Engineer: A tyrosine on one of the target's strands meets both polar and greasy binder side chains. What are the proteins?

Analyst: The target is a histidine kinase domain-containing protein from Parabacteroides, possibly just one domain, and the design is a 67-residue minibinder.

Engineer: The target sequence is MNFDLVSHELRTPLTLIINPLEDLLSHSAFSTEVKNALQLMRKNTQRLLLLVNNLMDVQKYDAHKMVLQKEKFNLAEFIKELYDSFISIANHRHITFTQKNDIPDCFCVYYDRQEVEKVLFNLLSNAFKFTPEKGTIEMKLSVLSNESDLVRVRSW

The starting binder is GKIIEDEFDDDVSEEEAIEWAFELLEPGELVLQASARDENGNFLAVPILVLDEDGNLQPVILKRKKR

Folding the sequences together gives this model.
């Protein structure tokens, strides 16, 4: 199957959903309940677009070298945002989704944030596909030390 | 990077599967993993992301063989 063709075909209907959602939110005279529902739809549609884009990037990565765009960011905040992105799916499918991160609230790292987000989002999406209803997914962050590098990660 | 996918047999514990995953990977400094279990607590799969000090990503998915 040609994943490029399927990915492009998926992007079109997702864009056709996002555009009217953005228009509706821009002309917001709706009740708080309706506005919250529209924002939830936009968030979930944007997540689907990220997944489709990640499939295309994985296919292209082998053909071209990518230059990492490293930046400093708070890993604890990043993991929380990622966790929050999957809570609706977990609740809908009755999956217990938990996280165990033994790092401080201000734990900064120096990585390509967008690339980490793309890959980790793909991995979590697969975890949900493997997990039946009433199952469990536990997300865990581990800091591995060797003699030369643990302090570098934590001191940022 | 290309996601490495592999399967493990029913008699492999979660700890053994995770140790095997690290044998497939270059050493790193940060590991993010998402252990998946069914409603009875049986270990099904573990997607893993290893981040090294140069910023390289090593994603792996290990999953239990279907019967």
């Amino acid at each position: 199957m040609n994943f490029d063709l399927v990915s492009h075909e998926l992007r079109t209907p997702l864009t056709l959903i996002i555009n009217p959602l953005e228009d509706l939110l821009s002309h917001s005279a709706f009740s708080t309940e309706v506005k919250n529902a529209l924002q939830l739809m936009r968030k979930n549609t944007q997540r689907l677009l990220l997944l489709v884009n990640n499939l295309m990037d994985v296919q292209k990565y082998d053909a071209h070298k990518m230059v990492l765009q490293k930046e400093k960011f708070n890993l604890a905040e990043f993991i929380k945002e990622l966790y929050d992105s999957f809570i609706s799916i977990a609740n809908h499918r009755h999956i217990t989704f938990t996280q165990k991160n033994d790092i401080p609230d201000c734990f900064c790292v120096y990585y390509d944030r967008q690339e980490v987000e793309k890959v980790l989002f793909n991995l979590l999406s697969n975890a949900f596909k493997f997990t039946p209803e009433k199952g469990t997914i536990e997300m865990k962050l581990s800091v591995l030390s060797n003699e030369s590098d643990l302090v570098r990660v934590r001191s940022w | 990077g290309k996601i490495i996918e592999d399967e493990f047999d029913d008699d492999v514990s979660e700890e053994e599967a995770i140790e095997w995953a690290f044998e497939l990977l270059e050493p790193g400094e940060l590991v993010l993993q998402a252990s998946a279990r069914d409603e009875n607590g049986n270990f099904l799969a573990v997607p893993i992301l290893v981040l090294d000090e140069d910023g390289n990503l090593q994603p792996v998915i290990l999953k239990r063989k279907k019967r």

How do they meet?

Analyst: The binder's second strand pairs with the target strand running from Thr136 to Leu144. Its third and fourth strands cover a target helix and reach that tyrosine, Tyr111. All structures and binding effects here are computed, not measured.

Engineer: What does I48R do?

Analyst: It is predicted to bind far worse. Binder Ile48, in the third strand, only grazes target Leu123, yet the arginine mutant has no reliable placement. So little contact cannot explain that; perhaps the isoleucine supports the binder's own fold.

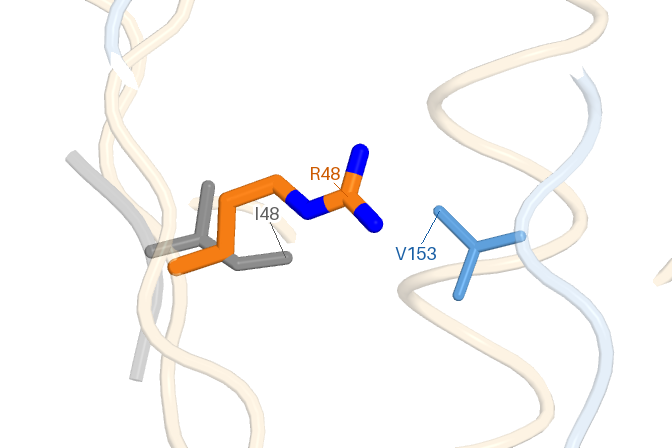
I48R near target Val153, with the old side chain gray, the new one orange and target residues blue. Throughout, dashed lines are the polar contacts of just the one model drawn; a bond that most other predictions lack is treated as absent in the text.

Engineer: And next door, P47N?

Analyst: Predicted affinity is higher. Binder Pro47 rests against Leu123 and Ala127 on the target helix. Asparagine gives up Ala127 but keeps Leu123, and hydrogen-bonds to the Leu123 backbone and to Asn126. Its amide probably satisfies polar groups that proline's ring cannot. This mutant becomes the current lead.

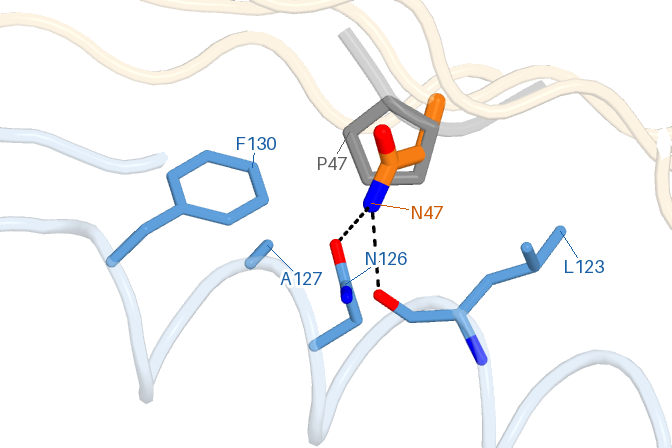
P47N with target Leu123, Asn126, Ala127 and Phe130.

Engineer: What about E29D/L49A on that lead?

Analyst: It ranks far worse. In the binder's second strand, the shorter Asp29 keeps its backbone pairing with target Leu144 but loses glutamate's hydrogen bond to Tyr111. In the third, Ala49 gives up leucine's snug fit against target Val119 and Leu120. Either loss could matter.

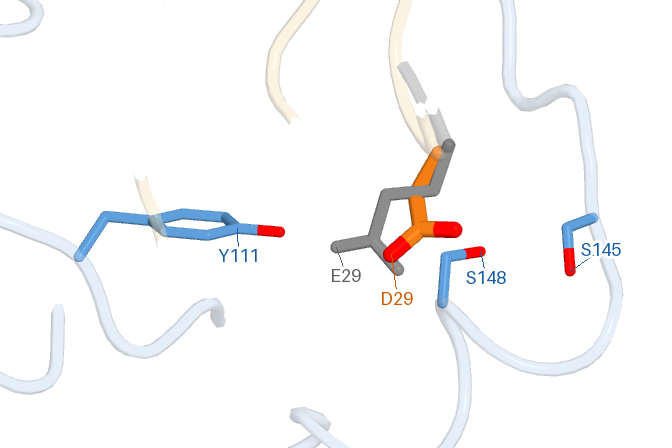
E29D with target Tyr111, Ser145 and Ser148, the old binder laid onto the new pose.

Engineer: How does L30A/A45P fare?

Analyst: The pair is predicted to be very harmful, leaving no trustworthy pose. In the lead, binder Leu30 touches target Tyr111 and Val143, and Ala45 touches Phe130. Alanine removes hydrophobic bulk and proline can disrupt a strand, but their effects cannot be separated.

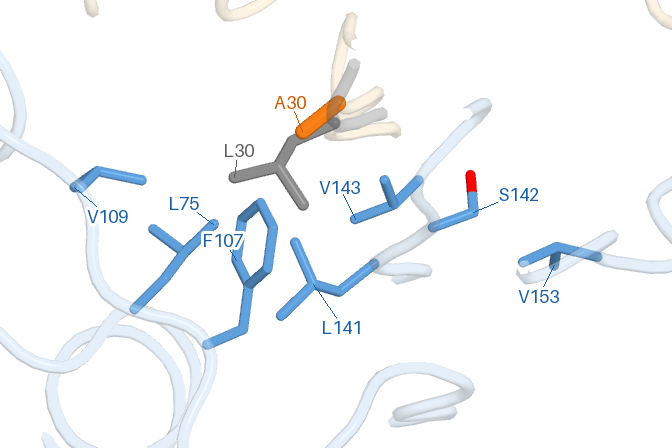
L30A with target Leu75, Val109 and Val143.

Engineer: What about L49A alone?

Analyst: It is predicted to bind worse. Alanine loses target Val119 and merely brushes Leu120 and Leu123, suggesting that this hydrophobic stretch of helix needs leucine's reach. The drop is smaller than with E29D/L49A, so E29D probably added harm there.

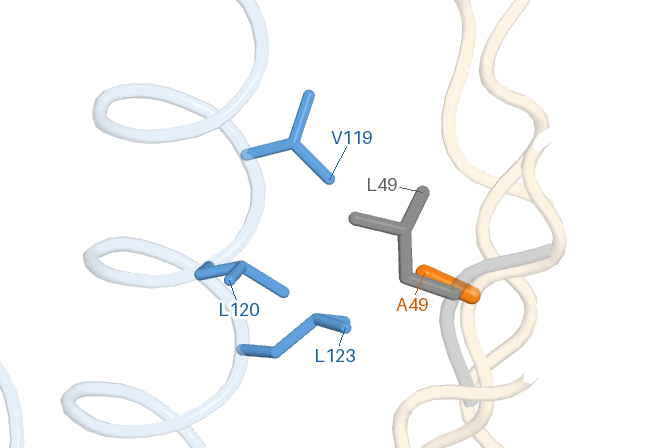
L49A with target Val119, Leu120 and Leu123, the old binder laid onto the new pose.

Engineer: What happens with L32Y?

Analyst: It ranks about the same, so the lead stays. Binder Leu32 reaches from the paired strand to target Ile79, Leu120 and Leu141. Tyrosine keeps Leu120 and trades the others for Met139 as the pose shifts, so a ring seems to be accommodated.

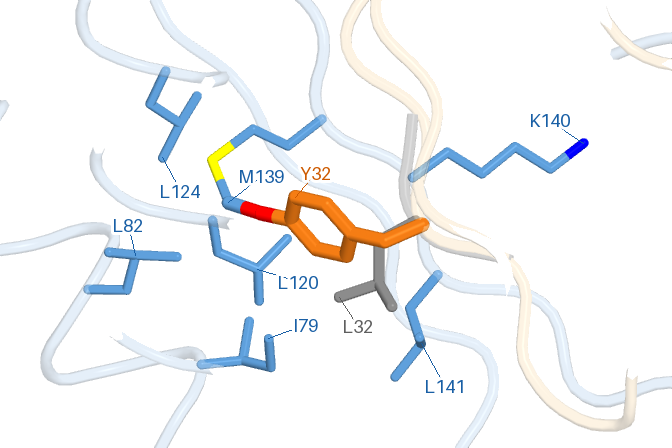
L32Y with target Ile79, Leu120, Met139 and Leu141, the old binder laid onto the new pose.

Engineer: And going smaller, L32A?

Analyst: That replacement is predicted to be harmless, though no gain. Alanine only skims target Leu120, Lys140 and Leu141. The contacts do not explain why losing leucine's packing costs so little.

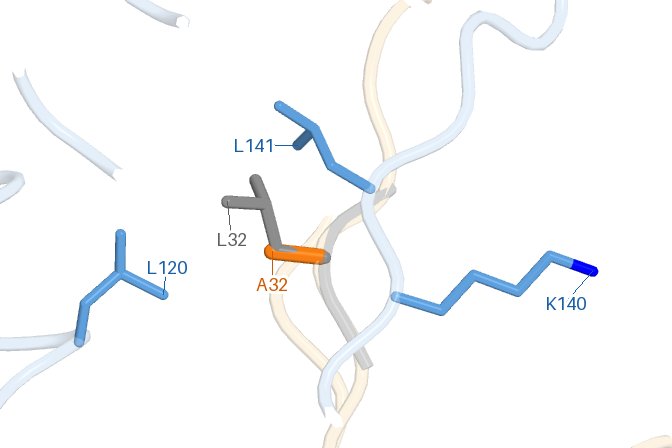
L32A with target Leu120, Lys140 and Leu141, the old binder laid onto the new pose.

Engineer: What does L32I/L49F give?

Analyst: Predicted affinity is much lower. Binder Ile32 keeps target Leu120 and Leu141 but loses Ile79, while Phe49 trades Val119 for Leu123. Binder Asn47 also loses its bond to target Asn126. Given the tolerance at position 32, the bulky ring at 49 is the likelier cause, though it is not tested alone.

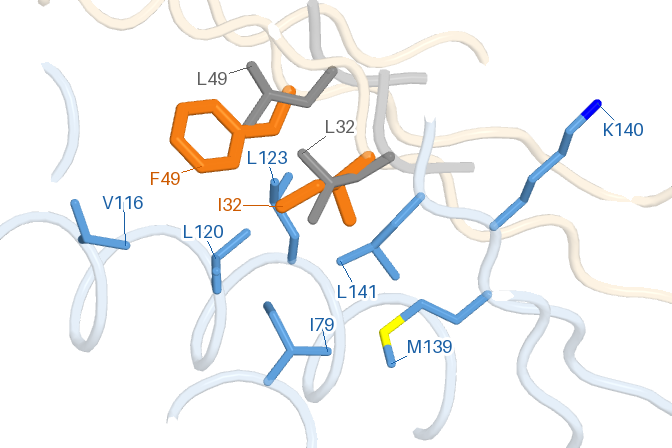
L32I/L49F with target Ile79, Leu120, Leu123 and Leu141.

Engineer: How about R37L/E53D?

Analyst: This mutant ranks worse. Binder Leu37 preserves arginine's backbone pairing with target Thr136 and adds packing against Thr136 and Glu138. In a binder loop, Asp53 loses the backbone hydrogen bond that Glu53 makes to target Arg154. That loss, or removing a positive charge near Glu138, may outweigh the packing.

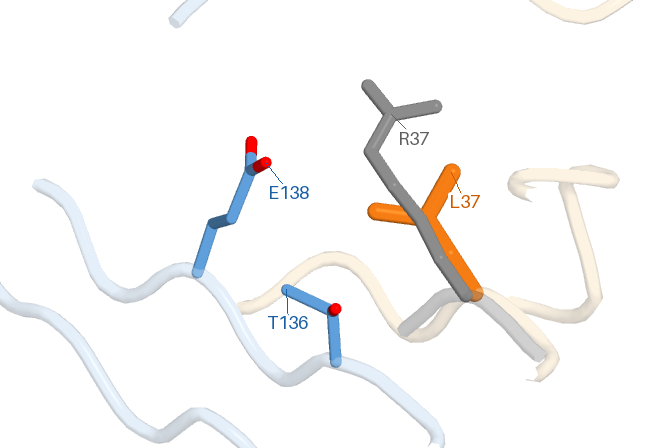
R37L with target Thr136 and Glu138.

Engineer: And Q33N/L51F?

Analyst: It is predicted to bind worse. Binder Asn33 retains the backbone pairing with target Lys140, and Phe51 adds Val116 to leucine's contact with Tyr111. However, the pose shifts and binder Asn47 loses its bond to the target Leu123 backbone. The larger ring may displace the binder, but neither replacement is isolated.

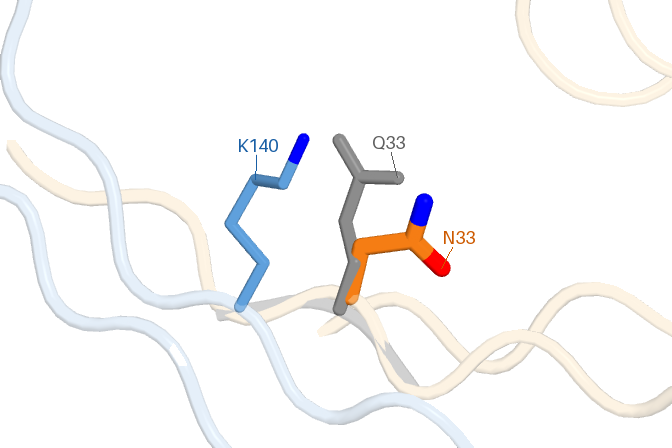
Q33N with target Lys140, the old binder laid onto the new pose.

Engineer: What comes of E29I/V31A?

Analyst: Predicted affinity is lower. Both binder positions stay paired with the target strand, Ala31 still touches Leu144, and Ile29 gains Ser145, Ser148, Leu150 and Val151. But isoleucine cannot make glutamate's hydrogen bond to target Tyr111, and binder Leu30 leaves that ring too. Those losses may count for more than the new surface.

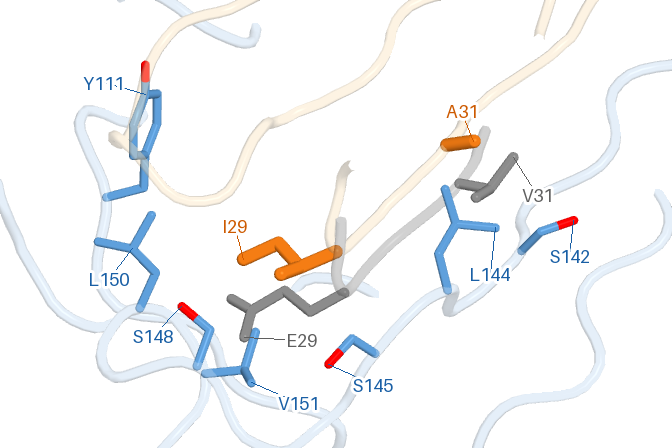
E29I/V31A with target Tyr111, Leu144, Ser145 and Leu150.

Engineer: What is the effect of A36R?

Analyst: It is predicted to be harmful. Binder Ala36, in the paired strand, lightly touches target Thr131, Thr136 and Ile137. Arginine reaches Ala127, but binder Asn47 and Lys63 lose their packing against target Leu123 and Phe130, respectively. The long, charged side chain may crowd this corner.

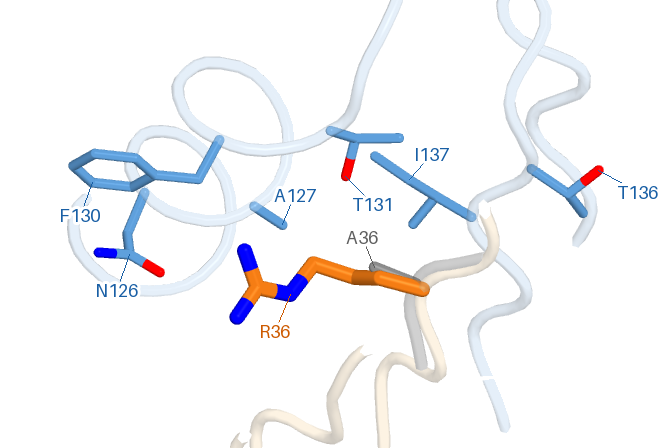
A36R with target Ala127, Phe130, Thr131 and Ile137.

Engineer: And a conservative replacement, I61V?

Analyst: It ranks worse. Binder Ile61, in the fourth strand, lies against target Leu123 and Asn126. Valine is one carbon shorter and hardly reaches either, which probably loosens the fit over the helix.

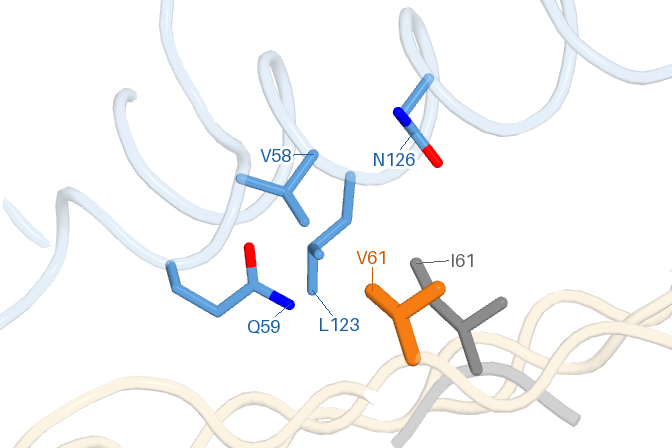
I61V with target Leu123 and Asn126.

Engineer: What about the charge reversals R37E/D38K?

Analyst: They are predicted to bind far worse, with no dependable pose. In the lead, binder Arg37 pairs with target Thr136, and Asp38, in the following loop, grazes Pro132 and Gly135. Glutamate might be repelled by target Glu138, or lysine by Lys134, but that is conjecture.

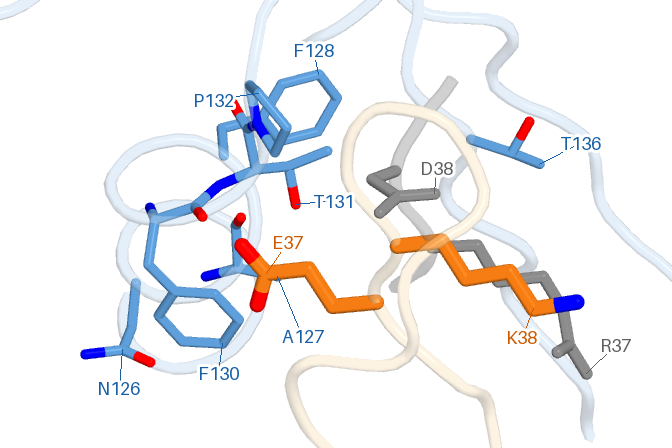
R37E/D38K with target Thr131, Pro132 and Thr136, the mutant laid onto the earlier pose.

Engineer: How does L51K do?

Analyst: Predicted affinity is far lower. Like leucine, binder Lys51 touches target Tyr111, but the pose shifts, and binder Glu29 and Leu30 both lose hold of that tyrosine. A charge seems poorly suited to this largely hydrophobic spot.

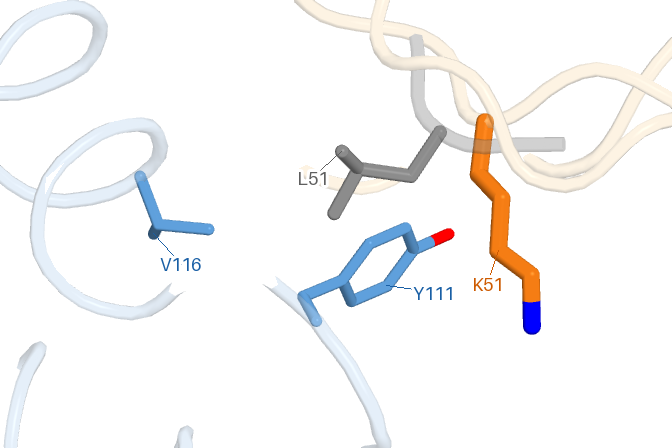
L51K with target Tyr111 and Val116.

Engineer: And L30I/L32F?

Analyst: The pair is predicted to be helpful and becomes the current lead. Binder Ile30 keeps target Tyr111 and exchanges Val143 for Leu75 and Val109. Phe32 keeps Ile79 and Leu120 and exchanges Leu141 for Leu124 and Met139. Binder Asp52 also gains a backbone hydrogen bond to Tyr111. Together they plausibly fill the hydrophobic space between the target's strands and helices better, though neither earns credit alone.

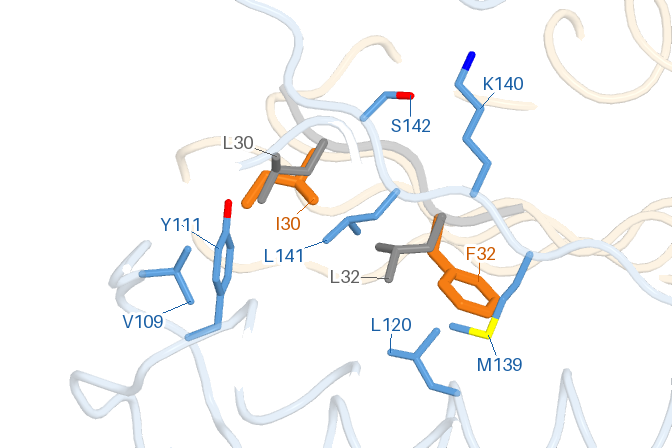
L30I/L32F with target Val109, Tyr111, Leu120 and Met139.

Engineer: Which design is best overall?

Analyst: The one carrying L30I/L32F/P47N. It is predicted to bind better than the start, with a confidently modelled interface. Its sequence is GKIIEDEFDDDVSEEEAIEWAFELLEPGEIVFQASARDENGNFLAVNILVLDEDGNLQPVILKRKKR

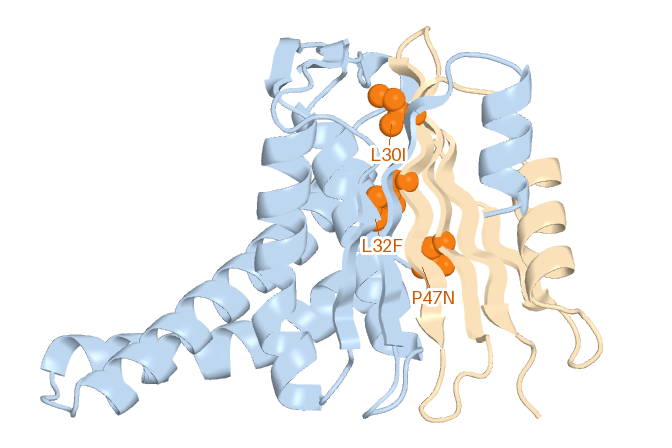
The final complex, with the target pale blue, the binder pale orange and side chains that differ from the start as orange spheres.

Engineer: So what does this target want?

Analyst: The predictions favor a binder strand paired along target Thr136 to Leu144, with hydrophobic side chains beside it, best as Ile30 with Phe32, although position 32 is forgiving. Around target Tyr111, they favor binder Glu29 for its hydrogen bond and Leu51 for packing. Over the helix, they favor binder Asn47 for polar bonds and the aliphatic Leu49 and Ile61 for fit. They disfavor shrinking binder positions 49 or 61, putting arginine at 36 or 48 or lysine at 51, and reversing the charges at 37 and 38 together.